# Side-chain changes in a nanobody against an HNH endonuclease

The target was an HNH endonuclease from Clostridiaceae.

Target sequence: MLKCEICGKPADKHHIVYRSQGGVDFPLNFRYLCSEHHRGKNGPHKNRKVDLEYKLEMQDNLEKLLNKEFYTLDQLVKLLGINKGMLKKLLKEYKLYKEGYRSSDVIFRLMGRKKYTKYMLEEYYDFIAKI

Starting nanobody, numbered sequentially along the chain: QVQLQESGGGLVQAGGSLRLSCAASGRTSLGNPRGWYRQAPGKEREFVATIGYYGITYYADSVKGRFTISRDNAKNTVYLQMNSLKPEDTAVYYCAARVMTQIGGSTRWFREFYWGQGTQVTVSS

Co-folded model of the target and the binder:
């Protein structure tokens, strides 16, 4: 039984980067959350601050995992848990260098073709404070 | 592996305050939320508070307004400020981290909880 990563109650899977946002099925894009922490007022679907927190954490985790500049396709399969055919498809639009795929390109694609910054959280707070 | 060490527990009168600390050491594979859980004698371990790396917090209803979780990422330490303590807050308090771990040579990922040894908080009436 899947348990909520926050409170331990029964959980289901949440995609940090949604499929509609270009998200991919792989373990680092998943959180396991109970109904309250998944779909409630303070969950990622109803609270942009929470959504951004999870996306920033995912991006940071990918950067720590892919800390070298280049990775071969086989290395990426092993590190990400994404099958080779899927990875080739996902990375089709990015240059394959002699040393492999550039880690920043891989991370960018896995984040749904977006780079998140911690200042996005600050912009949200600033906007709210000025209303 | 992650090692978590709690400190700051003790005996306090009702209405008093305590501040718990949880220092993390060892290599973490990935950044994770950290939290506090507690277990009173004869009861199941229950959620108290959690904080994400960028500051998103959750609190159990029973402690909301009285407890404050915070973190110092430079010191790799999480704090729980406990105010207006009540006898029902008496428990062993555990720091926890949830870590995504990959077995070498495998494409499988595991979600693991790492727990500290716990620190006793006793609130006398």
């Amino acid at each position: 039984m899947l348990k909520c990563e926050i409170c331990g109650k029964p959980a289901d899977k949440h995609h940090i980067v949604y499929r509609s946002q270009g998200g991919v099925d792989f373990p680092l894009n998943f959180r396991y959350l109970c109904s309250e922490h998944h779909r409630g007022k303070n969950g990622p679907h109803k609270n942009r601050k929470v959504d951004l927190e999870y996306k920033l954490e995912m991006q940071d985790n990918l950067e720590k995992l892919l800390n070298k500049e280049f990775y071969t396709l086989d290395q990426l399969v092993k590190l990400l848990g994404i099958n080779k055919g899927m990875l080739k498809k996902l990375l089709k639009e990015y240059k394959l260098y002699k040393e492999g795929y550039r880690s920043s390109d891989v991370i960018f694609r896995l984040m749904g073709r977006k780079k998140y910054t911690k200042y996005m959280l600050e912009e949200y707070y600033d906007f709210i404070a000025k209303i | 592996q992650v090692q978590l060490q709690e400190s700051g527990g003790g005996l306090v009168q009702a209405g008093g305050s305590l501040r718990l600390s949880c220092a993390a050491s060892g290599r973490t594979s990935l950044g994770n939320p950290r939290g506090w859980y507690r277990q009173a004698p004869g009861k199941e371990r229950e959620f108290v508070a959690t904080i994400g790396y960028y500051g998103i917090t959750y609190y159990a209803d029973s402690v909301k307004g009285r407890f404050t979780i915070s973190r110092d990422n430079a010191k790799n330490t999480v704090y729980l400020q406990m105010n207006s303590l009540k006898p029902e807050d008496t428990a062993v308090y555990y720091c926890a981290a949830r870590v995504m771990t990959q077995i070498g040579g495998s494409t499988r990922w595991f979600r693991e909880f790492y727990w500290g040894q716990g620190t006793q908080v006793t609130v006398s009436s």

All structures and effects described here came from computation, and none was measured experimentally.

## CDR1 and the CDR2 and CDR3 contacts

In round 1, Leu30Gln in CDR1 greatly reduced predicted binding. Leu30 had rested against target Asn61, whereas the variant could not be placed reliably on the target. The position may need a nonpolar side chain.

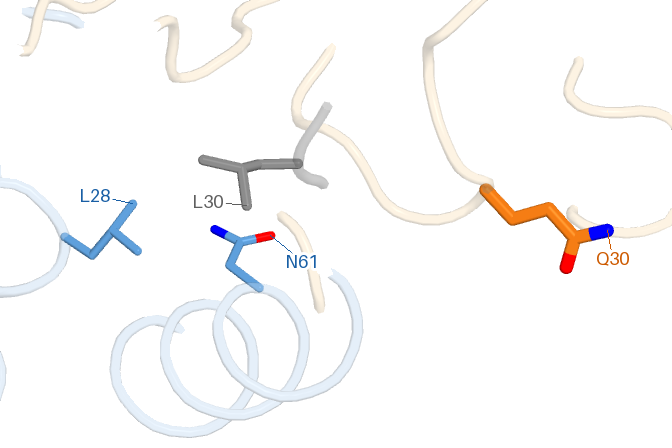
Leu30Gln overlaid on the parent pose near target Leu28 and Asn61, with the old side chain gray, the new one orange and target residues blue. In every panel, a dashed line is a polar contact in that particular model; a bond that most other predictions lack is treated as absent in the text.

Round 2 combined Gly55Arg + Met100Thr, in CDR2 and CDR3, and gave a predicted loss. The backbone hydrogen bond from Gly55 to target Glu53 disappeared, and arginine only grazed target Glu53 and Tyr125. Met100 had lain against target Pro27, while the shorter threonine found no stable partner. Either change could have been responsible.

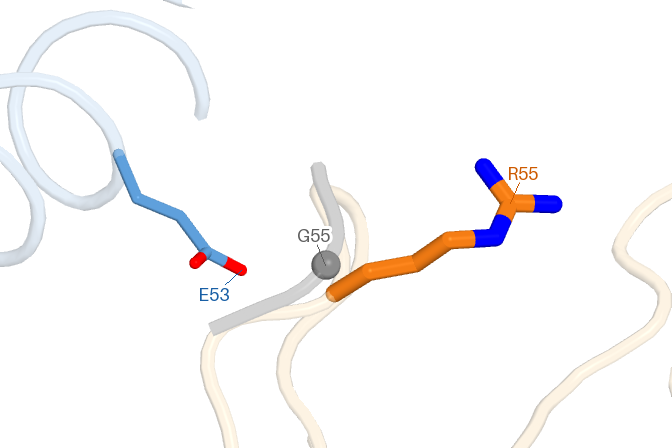
Gly55Arg beside target Glu53.

In round 3, Gly52Leu + Arg98Tyr, in CDR2 and CDR3, greatly improved predicted binding, and the variant became the parent sequence. Where glycine had made little contact, Leu52 packed against target Ile6, Glu53 and Tyr54. Tyr98 gave up arginine's salt bridge to target Glu5 but still lay against that residue, and its hydrogen bond went to the backbone of target Lys3 instead of Glu5. Framework residues Tyr37 and Thr50 gained hydrogen bonds to the target backbone, although binder Tyr53 and Gly55 lost backbone bonds. Filling space at position 52 and removing a positive charge near target Arg31 may both have helped.

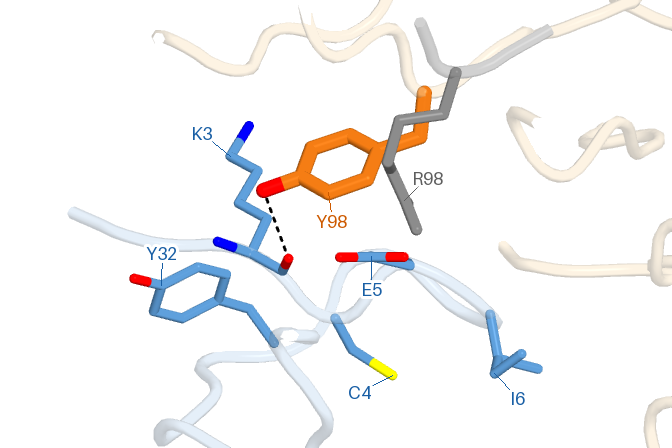
Arg98Tyr with target Lys3, Cys4, Glu5, Ile6 and Tyr32.

Round 4, Tyr98Phe + Met100Thr in CDR3, left predicted binding essentially unchanged, and the parent sequence was kept. Phe98 stayed against target Glu5 without bonding to Lys3, and Thr100 lost most of methionine's contact with target Pro27 and Leu28. Neither the hydroxyl nor the methionine appeared essential. This pointed toward Gly55Arg as the cause of the loss in round 2, albeit in a different parent sequence.

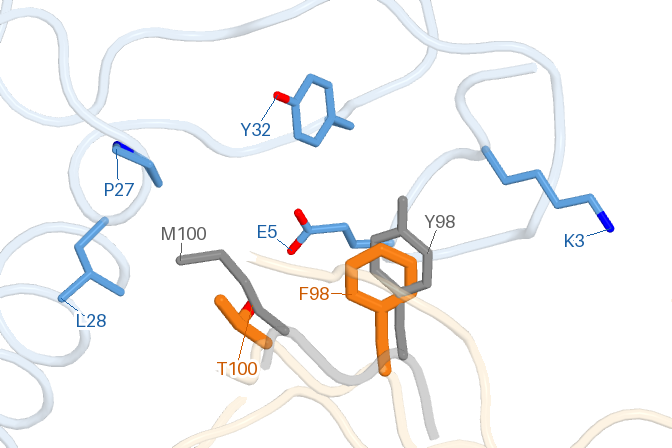
Tyr98Phe + Met100Thr with target Lys3, Glu5, Pro27, Leu28 and Tyr32.

## CDR2 and the target helix around Glu53

Round 5 paired a CDR2 threonine and tyrosine change, Thr50Ser + Tyr54Arg, for a large predicted loss. Thr50 had touched target Ile6 and bonded to its backbone. Binder Tyr54 had packed against target Glu53, Leu56, Lys118 and Leu121 and hydrogen-bonded to Asp60. The variant had no reliable placement, and the two effects could not be separated.

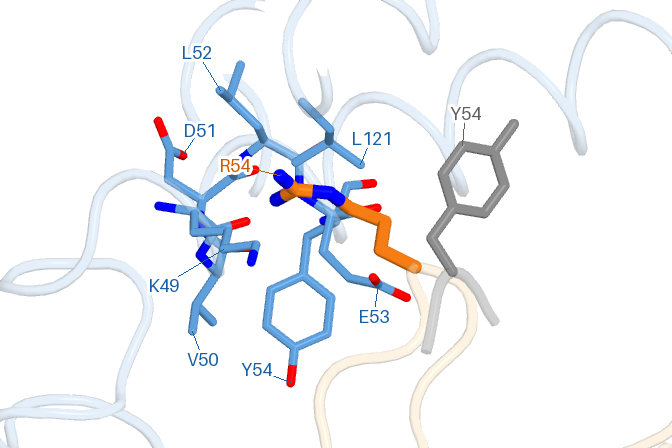
Binder Tyr54Arg overlaid on the parent pose near target Lys49, Val50, Glu53, Tyr54 and Leu121.

With Tyr54Asn + Tyr98Val in round 6, predicted binding was again greatly reduced. No dependable complex emerged. Both changes replaced a ring with a smaller side chain, plausibly removing packing against the target helix from CDR2 and against target Glu5 from CDR3.

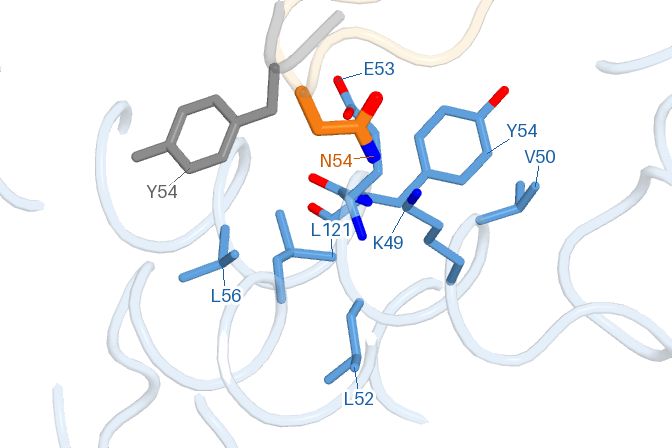
Binder Tyr54Asn overlaid on the parent pose near target Val50, Glu53, Leu56 and Leu121.

Tyr53His, in CDR2, produced a predicted gain in round 7 and was carried forward. Histidine lost tyrosine's hydrogen bond to target Lys64, but kept the packing against Glu57 and the backbone bond to Glu53, and added a backbone bond to Glu57. Binder Tyr54 also gained packing against target Asp60, as did binder Pro33 against target Glu5. The smaller ring may have let the loop sit closer to the helix.

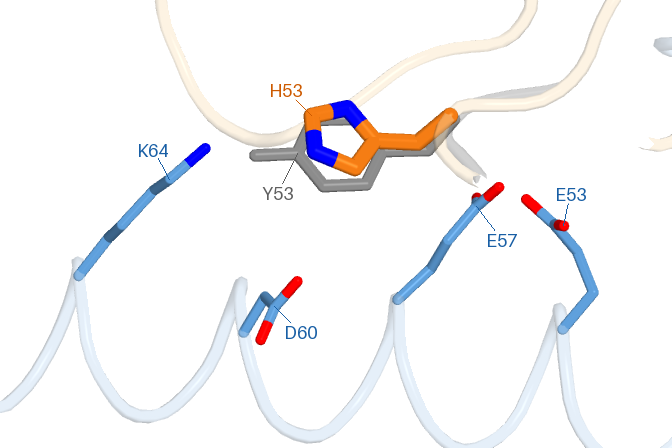
Tyr53His with target Glu53, Glu57, Asp60 and Lys64.

Round 8 tested Tyr54Arg alone, which greatly reduced predicted binding. The tyrosine had spanned target Glu53, Leu56, Glu57, Asp60, Lys118 and Leu121, and without it the binder had no convincing position. Although several of these neighbors are acidic, a positive charge evidently could not replace the ring's broad packing and its hydrogen bond to Asp60.

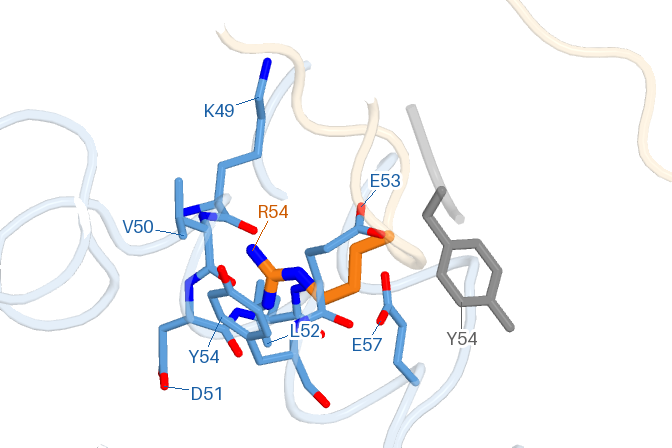
Binder Tyr54Arg overlaid on the parent pose near target Lys49, Val50, Glu53 and Glu57.

## The target's N-terminal loops and adjoining helices

In round 9, Tyr58His + Arg111Tyr, in CDR2 and CDR3, caused a large predicted loss. His58 still packed against target Ile6, His37 and Asn42 but no longer bonded to the Asn42 backbone. Tyr111 retained contact with target Tyr32, yet lost arginine's salt bridge to Glu5 and its hydrogen bonds to the backbone of Pro27 and Phe30. Tyrosine cannot reproduce that charged network, which offered a plausible explanation, though Arg111Tyr was not tested alone.

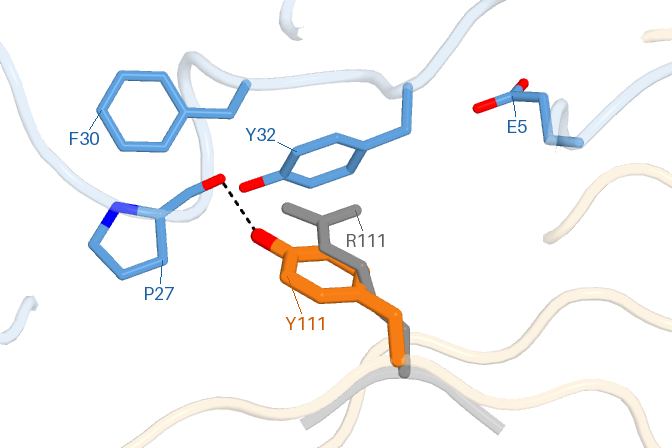
Arg111Tyr with target Glu5, Pro27, Phe30 and Tyr32.

The CDR3 pair Tyr98Asp + Trp109Met sharply reduced predicted binding in round 10. Asp98 put a negative charge beside target Glu5, where the ring had packed. Trp109 had covered target Pro27, Leu28 and Leu65 and bonded to the Leu79 backbone, whereas methionine made only glancing contacts. Both repulsion and lost packing could have contributed.

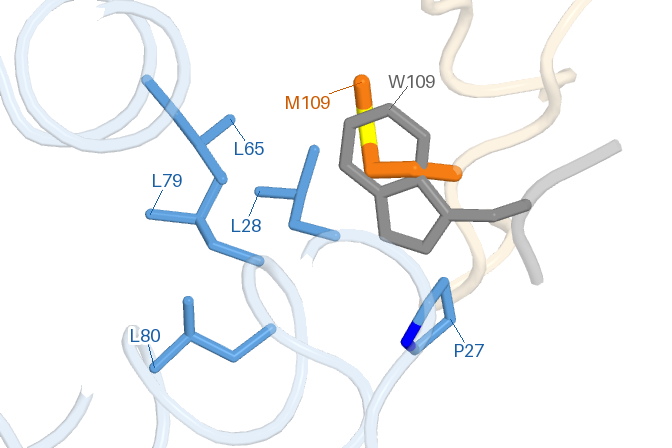
Trp109Met with target Pro27, Leu28, Leu65, Leu79 and Leu80.

After Leu30Phe in round 11, predicted binding was about the same, and leucine was retained. This CDR1 side chain kept its contact with target Asn61 and exchanged Leu28 for Leu65. Together with round 1, the result suggested that nonpolar character mattered more here than exact shape.

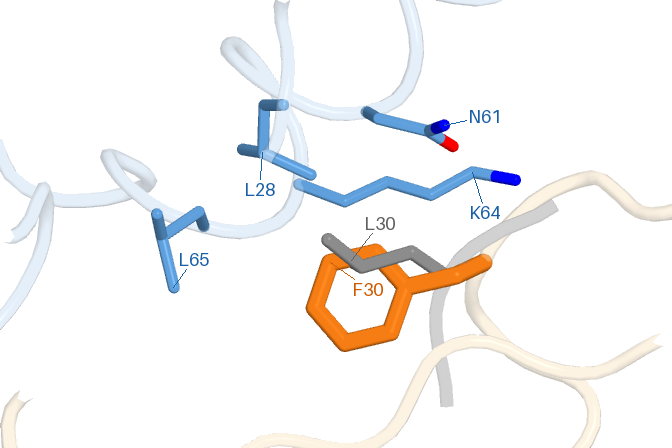
Leu30Phe with target Leu28, Asn61, Lys64 and Leu65.

Round 12 introduced Leu52Phe in CDR2, which made no appreciable difference to predicted binding and was not kept. The ring preserved leucine's contacts with target Glu53 and Tyr54 and also reached Ile6, Arg31 and Glu57. Binder Gly55 and Ile56 gained backbone bonds to target Glu53, while binder Pro33 lost contact with target Glu5. The contacts did not explain why the broader packing brought no gain.

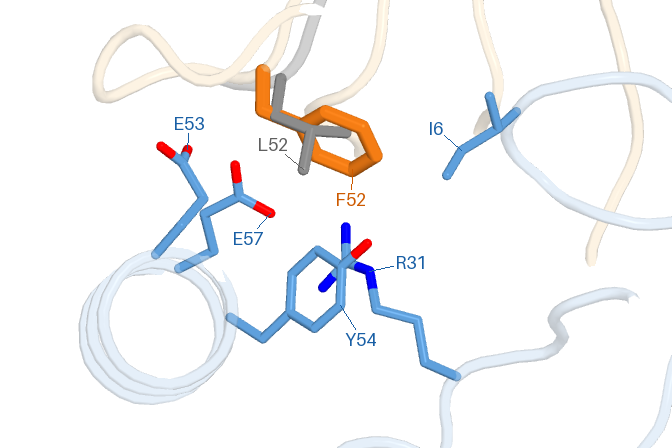
Leu52Phe with target Ile6, Arg31, Glu53, Tyr54 and Glu57.

Tyr58Gln + Gln102Trp, in CDR2 and CDR3, led to a large predicted loss in round 13. Gln58 kept the hydrogen bond to the backbone of target Asn42 but lost the ring's packing against Ile6, His37 and Asn42. Trp102 lay against target Leu79, in place of glutamine's bonds to the Lys78 and Leu79 backbone. Binder Gly31 and Tyr37 also lost hydrogen bonds, and the outcome could not be assigned to one change.

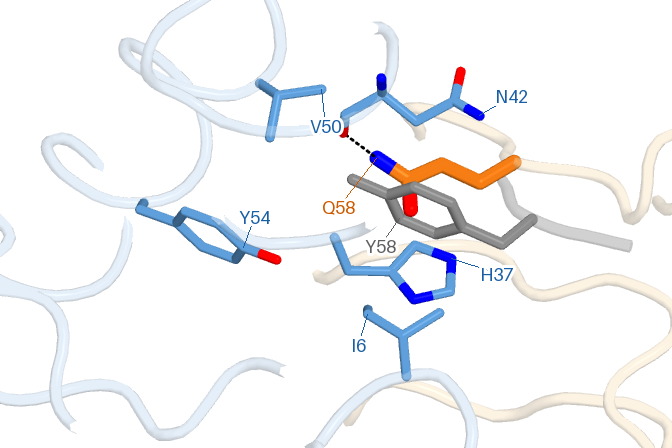
Tyr58Gln with target Ile6, His37, Asn42, Val50 and Tyr54.

In round 14, Thr107Asp in CDR3 left predicted binding effectively unchanged, so the parent sequence stood. Both side chains rested against target Lys78. Aspartate formed no salt bridge with it in the model, which may be why the opposite charge added nothing.

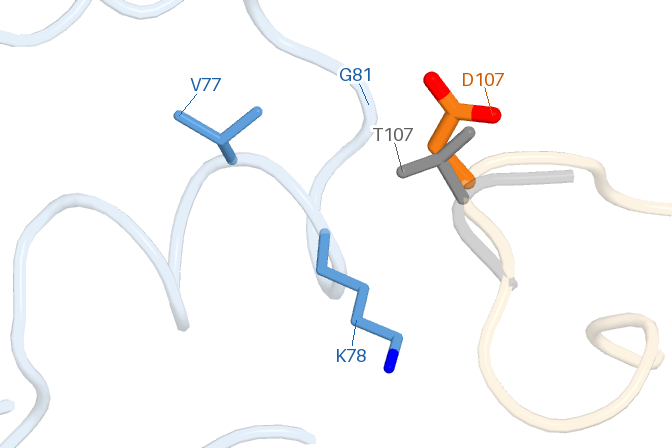
Thr107Asp with target Val77, Lys78 and Gly81.

## The surfaces around target Ile6 and Asn61

Round 15 brought Pro33Thr + Tyr58Phe, in CDR1 and CDR2, and predicted binding improved. Both changes entered the parent sequence. Thr33 kept proline's packing against target Glu5 and added a hydrogen bond that proline cannot donate. Phe58 remained against target Ile6 and His37 but lost contact with Asn42, and binder Gly31 lost its backbone bond to target Asn61. The new bond to Glu5 may have supplied the gain, although neither change was isolated. The hydroxyl at position 58 appeared dispensable.

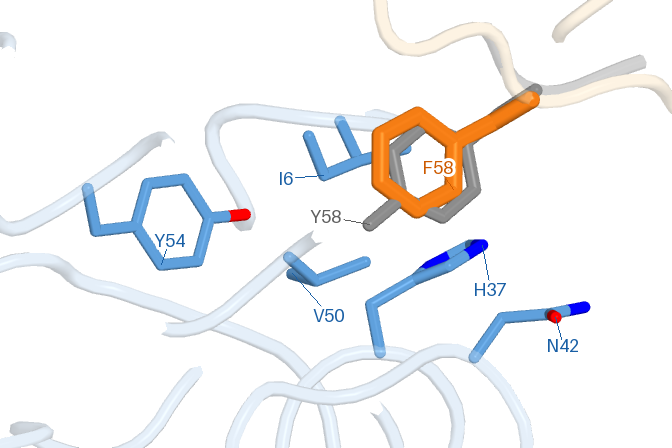
Tyr58Phe with target Ile6, His37, Asn42, Val50 and Tyr54.

Gly31His + Trp109Met, in CDR1 and CDR3, gave neither a clear predicted gain nor a loss in round 16 and was not adopted. Glycine had only brushed target Asn61, whereas His31 packed against target Glu57 and Asp60, hydrogen-bonded to Asp60 and Lys64, and made a backbone bond to Asn61. Met109 held on to target Pro27 and Leu28 but lost Leu65 and the bond to Leu79. The two effects may have canceled, or methionine may have been tolerated, which would implicate Asp98 in round 10.

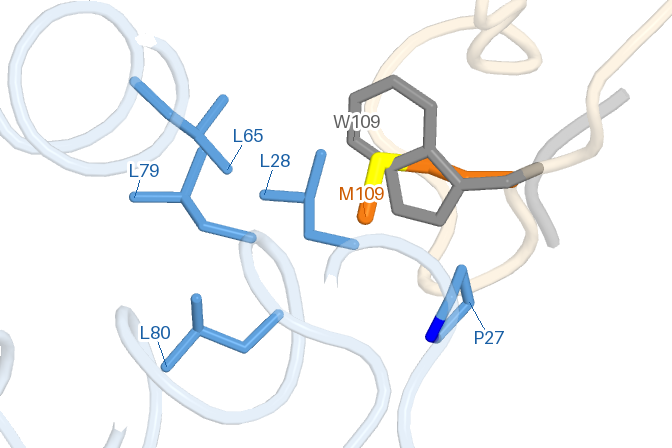
Trp109Met with target Pro27, Leu28, Leu65, Leu79 and Leu80.

In round 17, Thr50Ala + Leu52Ile in CDR2 reduced predicted binding. Ala50 still touched target Ile6 but had no hydroxyl to bond to its backbone. Ile52 contacted target Glu53 and Tyr54 as leucine had, yet neighboring binder His53 lost its backbone bonds to target Glu53 and Glu57. The missing hydroxyl, a loop shift caused by the β-branched isoleucine, or both could account for the loss.

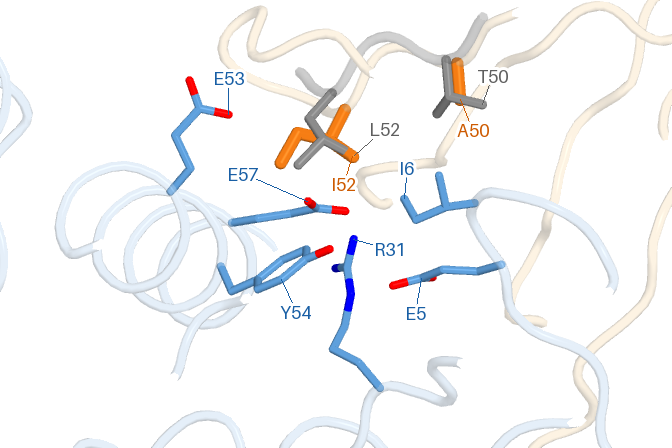
Thr50Ala + Leu52Ile with target Glu5, Ile6, Arg31, Glu53, Tyr54 and Glu57.

## The whole interface

The best design came from round 15 and carried Pro33Thr + Gly52Leu + Tyr53His + Tyr58Phe + Arg98Tyr. Its predicted binding was greatly improved over the start, and its interface was modeled with confidence.

Final sequence: QVQLQESGGGLVQAGGSLRLSCAASGRTSLGNTRGWYRQAPGKEREFVATILHYGITFYADSVKGRFTISRDNAKNTVYLQMNSLKPEDTAVYYCAAYVMTQIGGSTRWFREFYWGQGTQVTVSS

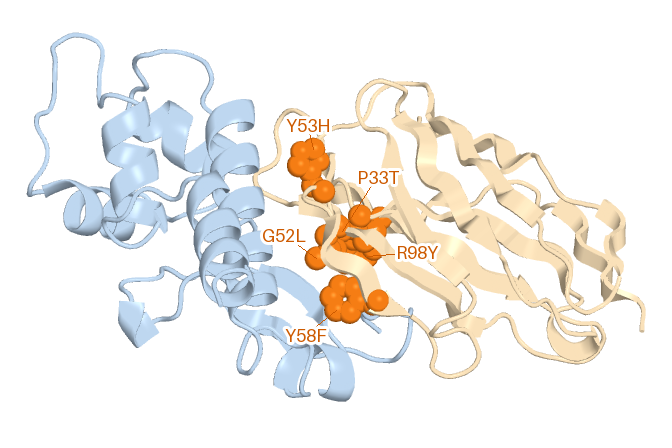
The final complex, with the target pale blue, the binder pale orange and side chains that differ from the start as orange spheres.

Along the target helix from Glu53 to Lys64, the predictions favored a binder with tyrosine at position 54, histidine over tyrosine at 53, and leucine or phenylalanine at 30 and 52. Around target Glu5 and Ile6, they favored threonines at binder positions 33 and 50 and aromatic rings at 58 and 98, neither of which appeared to need a hydroxyl. In CDR3, the best design kept Arg111 and Gln102 as hydrogen-bond donors to the target backbone, and Trp109 over the nonpolar patch of target Pro27, Leu28 and Leu65. The preferences around Glu5 and in CDR3 rested on paired changes and were less certain. Framework Tyr37 and Phe47 also contacted the target's Ile6 loop but were never varied.

The predictions disfavored glutamine at binder position 30 and arginine at 54 most directly. Paired changes also cautioned against an acid at 98, arginine at 55, and removing the ring at 58 or the donors at 50, 102 and 111. Extra bulk beyond leucine at 30 or 52, or a negative charge at 107, offered no predicted gain.